# Side-chain replacements in a nanobody against an alphaproteobacterial lipoprotein

The target was a lipoprotein from Alphaproteobacteria, or possibly one domain of it: MNNIVKFPVVLLFVLTGCTETSPEQLKEIYSVSRLSNGSYSAMIEVRENHASQQDKFSQSAFNEICGGPAAITSRTVSAPFNKQTTYTQRTWNPAVGQLVQTASFPVNTPHVRMTYGFECS

The starting binder was a nanobody (VHH): QVQLVESGGGLVQAGGSLRLSCAASGNLDDIIVMGWYRQTPGSQRELVATIRSEDSLDAGNTNYVDSVKGRFTISGDNAKNTVYLQMSSLKPEDTAVYYCNLMKPSPFGPDIINYWGQGTQVTVSS

Predicted complex (target, then binder):
Amino acid sequence: MNNIVKFPVVLLFVLTGCTETSPEQLKEIYSVSRLSNGSYSAMIEVRENHASQQDKFSQSAFNEICGGPAAITSRTVSAPFNKQTTYTQRTWNPAVGQLVQTASFPVNTPHVRMTYGFECS
Amino acid sequence: QVQLVESGGGLVQAGGSLRLSCAASGNLDDIIVMGWYRQTPGSQRELVATIRSEDSLDAGNTNYVDSVKGRFTISGDNAKNTVYLQMSSLKPEDTAVYYCNLMKPSPFGPDIINYWGQGTQVTVSS
């Protein structure tokens, strides 16, 4: 069952509340720009320990953006930097009939910036 | 995916102690935080205690809701993939179903992926 909210919901990893992420949402997540030669530039900041796994998700996202196969033509990974991410826990509140924030977690972890070039077929 | 199994709940007199356990299995990479929540019927499930994952700069840091500070202690045992809640000086208002929680980051942003156990009942008699 999907909750309709303004914030992007990540594809394929919410087993109890699966929501498909649109190509427009993916373009925003990856800060996609079209280059003068017709290719695309994409960038995402991820936890350093997730970087080795990120390419699989990125390939899938670029395929969705293209509406068909995408070819990753370049890939760079920045030096690590510390980034605070605030994660929010929400649970159902029956008194108001909606999810309500019950906790907030500012978490500092090392991140890397992954930059990709890609082309659509 | 991730499975969480709570145990250690039960009936205890006020002033007593219990130790809850949460055994985690499945894909345990990339955990942000684990914690304990509690819920009474008809109410929101509320935070009790959290412990940061070893994968963060804040690893091992704990937080508690004010009502349990000094009475409850959250801890972890990495060898057993288990998180504990040691509850002491229990009060009737601690009566609730206690749920273990594990939070993982979404690969695409600040969203989270939640895993919950099925809960263990704690009942504190006066």

Residues are numbered sequentially along each chain, without an antibody numbering scheme. All structures and changes in binding came from a computational model, and none was measured.

The site centred on target strands carrying Y87, Q89, T91 and F105, against which the binder laid its framework and CDR loops. The binder's CDR3 also reached helical target residues I29, Y30 and F57, while its CDR1 met target R47 and N49. Each step was made on, and compared with, the best design so far, called the reference.

## 1. N101S

With N101S included, the binder was predicted to fall far short of the reference. Binder N101, in CDR3, had hydrogen-bonded to target Q89, and the serine variant could not be placed with confidence. Serine is polar but shorter, so it may have failed to reach that partner.

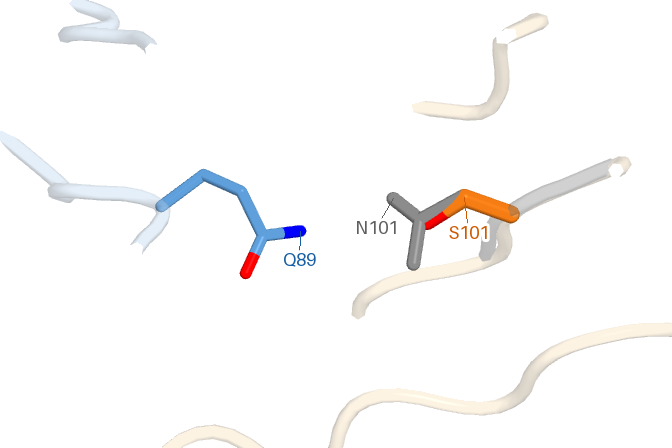
N101S near target Q89, with the variant laid onto the earlier pose, the old side chain in gray, the new one in orange and target residues in blue. Dashes in these pictures mark polar contacts in a single prediction; the discussion ignores those that don't recur across predictions.

## 2. R52Y

The predicted outcome of R52Y was essentially no change. In the binder's CDR2, arginine and tyrosine both rested against target F105. An aromatic ring could apparently stand in for the long arginine side chain, but the replacement was not kept.

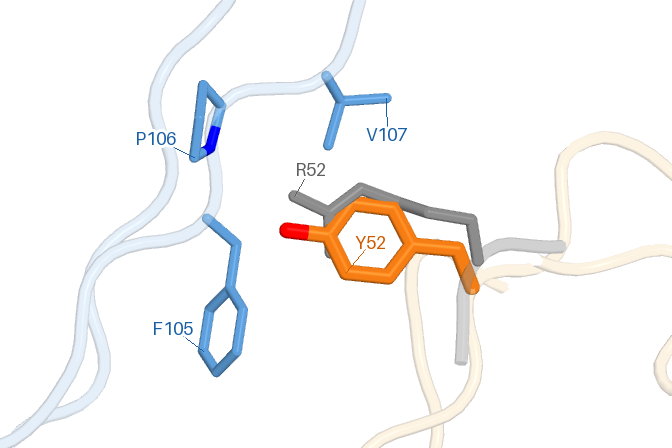
R52Y beside target F105, P106 and V107.

## 3. D30P

Given D30P, the model expected greatly diminished binding. Binder D30, in CDR1, had formed a salt bridge with target R47 and a hydrogen bond to target N49. Proline can supply neither and also constrains the backbone, which may explain why no reliable binding arrangement emerged.

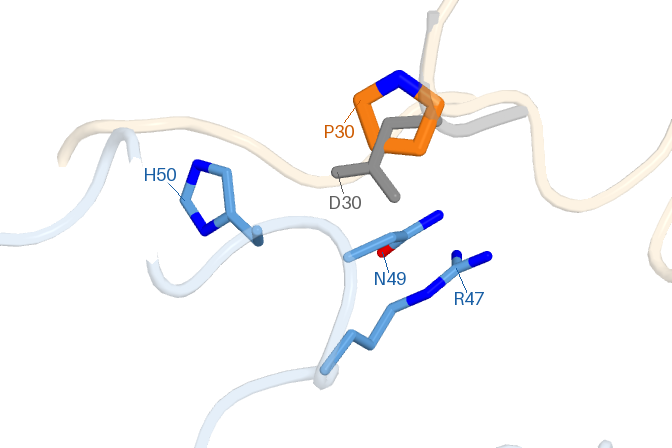
D30P near target R47, N49 and H50, with the variant laid onto the earlier pose.

## 4. P110M

The computed change in binding for P110M was negligible. Binder P110, in CDR3, had only grazed target T85 and Y87, whereas the longer methionine reached target I29. Elsewhere, binder Y37 and D58 gained hydrogen bonds to target Q89 and N108, respectively, and binder M103 settled against Q89. These additions brought no clear advantage, and the reference stood.

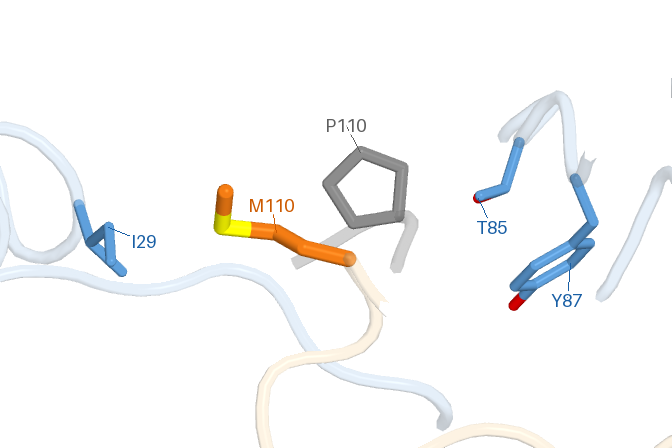
P110M with target I29, T85 and Y87.

## 5. L57F

Carrying L57F, the binder was expected to track the reference closely. Binder L57, in CDR2, had lain against target N82, N108, T109 and P110, with a backbone hydrogen bond to N108. Phenylalanine made no lasting contact. Binder R52 and F108 also lost target F105 and Y30, respectively, while binder Q44 gained target W92. That so much could go without a penalty suggested that the leucine's contacts were dispensable.

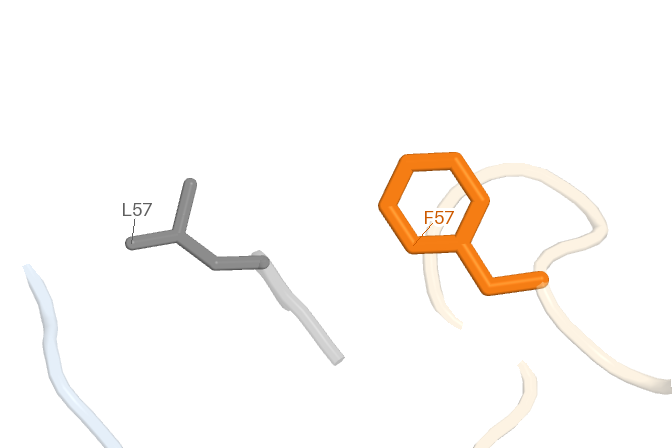
L57F, with the old binder laid onto the new pose and no target residue close enough to draw.

## 6. P107N

P107N left predicted engagement of the target about where it was. Both proline and asparagine at this CDR3 position lay against target F57, so the contact did not appear to require the proline ring.

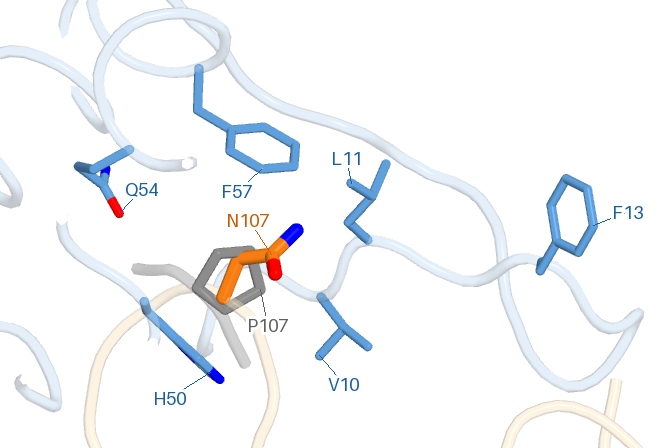
P107N among target V10, L11, F13, H50, Q54 and F57.

## 7. D55K

Given D55K, the model anticipated largely unaltered binding. Binder D55, in CDR2, had only brushed target R47 and T109, and lysine found no stable partner. Reversing a charge near an arginine could be costly, but this position was probably too peripheral for it to matter.

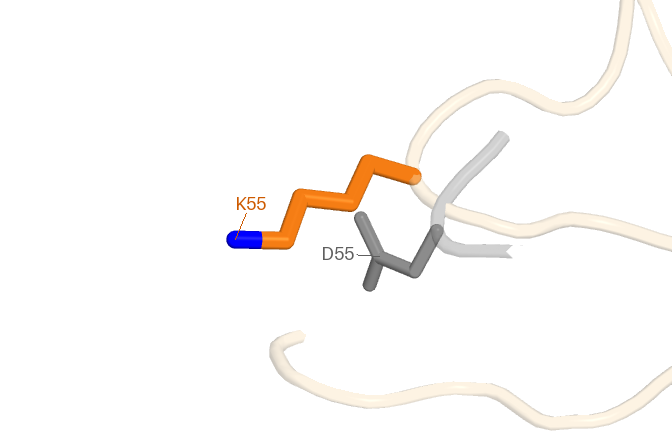
D55K, with the old binder laid onto the new pose and no target residue within drawing range.

## 8. P105Y+P107N

For P105Y+P107N, the predicted binding difference was close to none, although the binder adopted a different pose. In CDR3, P105 had rested on target R47 and Y87. The tyrosine instead lay against target E45 and V46 and hydrogen-bonded to target H111 and the backbone of E45 and R47. Binder position 107 left target F57 and only skimmed target R47 and H50. One set of contacts seemed to have been traded for another of similar worth, and neither replacement was kept.

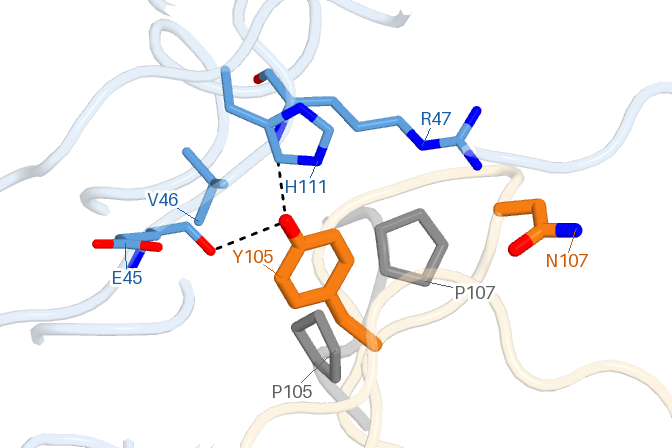
P105Y+P107N with target E45, V46, R47 and H111, the old binder laid onto the new pose.

## 9. S106E

With S106E in place, the binder was predicted to stay level with the reference. The pose shifted, but neither serine nor glutamate at this CDR3 position held a consistent contact with the target. The added charge apparently had nothing to pair with.

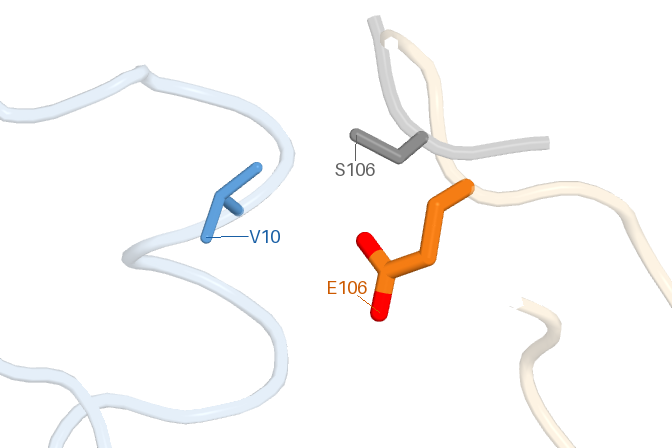
S106E near target V10.

## 10. N101K+D111L

The modelled outcome of N101K+D111L was a large loss, with no dependable pose. Binder N101 had hydrogen-bonded to target Q89, while D111, also in CDR3, had only lightly touched target V9, V10 and Y87. In view of step 1, the long, charged lysine at 101 was the likelier cause, but the two replacements were not tested separately.

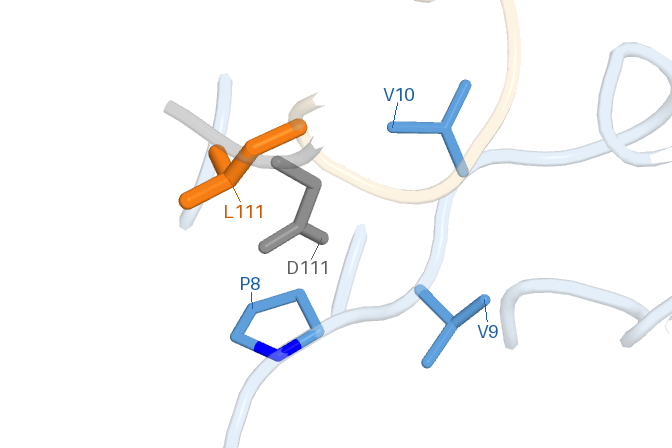
The D111L replacement near target P8, V9 and V10, with the variant laid onto the earlier pose.

## 11. L57N+S106A

Given L57N+S106A, the model expected much the same binding. Like phenylalanine before it, asparagine at binder position 57 gave up the leucine's contacts around target N108, while alanine at 106 just grazed target R47. This again suggested that the binder depended little on L57.

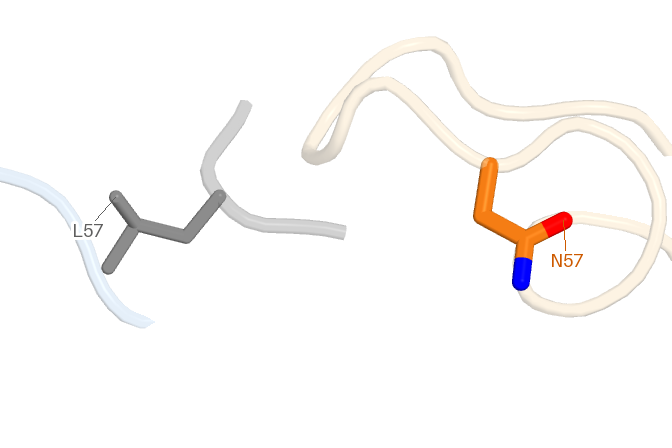
The L57N replacement, with the old binder laid onto the new pose and no target residue near enough to show.

## 12. S106G+P110M

The computed change in binding for S106G+P110M was an increase, and the variant became the reference. Neither new residue did much directly: binder G106 brushed target H50, and M110 skimmed target T85, T86 and Y87. Elsewhere in CDR3, M103 gained contact with target Q89 and F108 with target L26, while in CDR2, L57 lost target T109.

Glycine permits backbone conformations unfavorable to serine, glutamate or alanine, and removing a proline lifts another constraint, so the loop may have seated itself better. P110M alone had been neutral, but S106G was never tested alone, leaving open whether the glycine sufficed or both were needed.

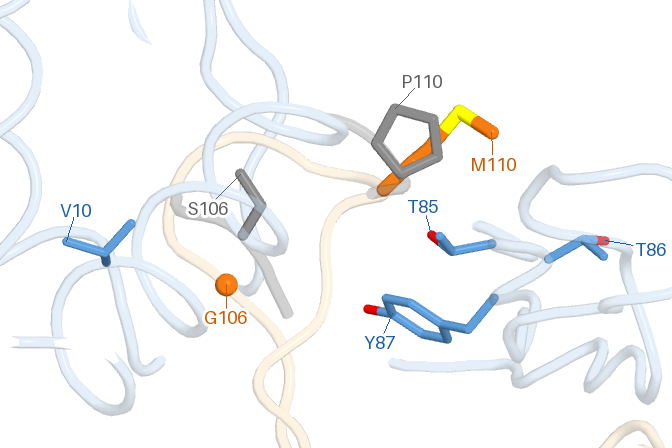
S106G+P110M with target V10, T85, T86 and Y87.

## 13. D30Q

With D30Q included, the binder was expected to underperform the reference by a wide margin. Binder D30 had paired with target R47 and, in this reference, hydrogen-bonded to target N49 and H50. The glutamine variant could not be positioned reliably. Glutamine can form hydrogen bonds but is longer and uncharged, so this result and step 3 together pointed to a need for aspartate's charge, its short reach, or both.

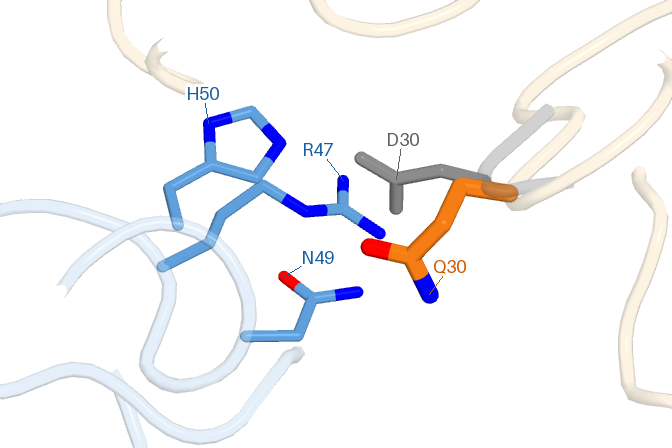
D30Q near target R47, N49 and H50, with the variant laid onto the earlier pose.

## 14. R52Y

The predicted outcome of R52Y, now on the S106G+P110M background, was an improvement, and the variant became the reference. Binder R52 had lain against target F105 and hydrogen-bonded to the backbone of target P106. Tyrosine gave up that bond but covered both F105 and V107 of the target, a nonpolar patch suited to an aromatic ring. Binder E54 also gained a salt bridge with target R47. The same replacement had been neutral in step 2, so its benefit seemed to depend on the altered CDR3.

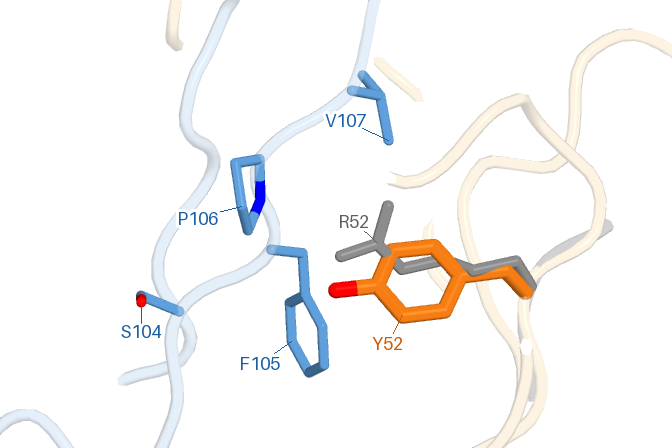
R52Y against target S104, F105, P106 and V107.

## 15. I112L

Given I112L, the model expected sharply diminished binding, and the reference was retained. Both residues at this CDR3 position rested on target Y87, but with leucine, binder Y37 lost target T102 and binder Y52 lost target F105. Isoleucine branches nearer the backbone and may have held the loop in a shape that supported those contacts. The local contact alone did not explain so large a loss.

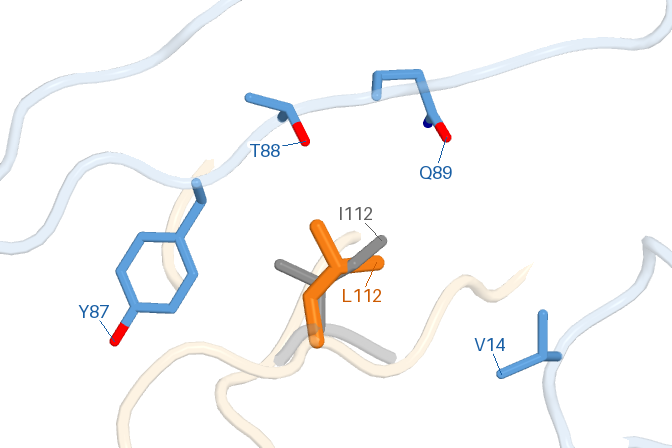
I112L with target V14, Y87, T88 and Q89.

## The resulting design

The best design carried R52Y+S106G+P110M: QVQLVESGGGLVQAGGSLRLSCAASGNLDDIIVMGWYRQTPGSQRELVATIYSEDSLDAGNTNYVDSVKGRFTISGDNAKNTVYLQMSSLKPEDTAVYYCNLMKPGPFGMDIINYWGQGTQVTVSS

It was predicted to bind far better than the starting nanobody, and its interface was modelled with confidence.

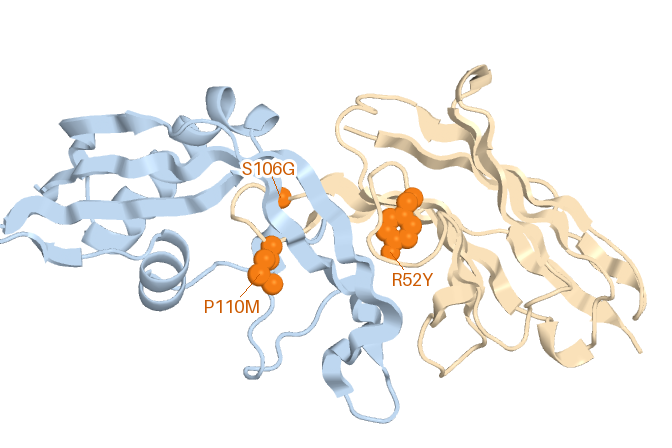
The whole final complex, with the target in pale blue, the binder in pale orange and side chains that differ from the start as orange spheres.

## What the target wants from a binder

The predictions favored an aspartate at binder position 30, facing target R47, N49 and H50, an asparagine at 101 for target Q89, and an isoleucine at 112 against target Y87. They also favored glycine at 106 together with methionine at 110 and, on that background, tyrosine at 52 over target F105 and V107.

Other modelled contacts were never probed by replacement. Binder framework residues Y37, Q44, R45 and W116 lined the target strands around Q89 and T91, and binder F108 supplied an aromatic ring to target L26, I29 and Y30.

Binder positions 55, 57 and 107 tolerated the replacements tried, with no predicted gain. The changes to avoid were those that removed the aspartate at 30, exchanged the asparagine at 101 or altered the branching at 112, where even chemically similar residues carried large predicted penalties.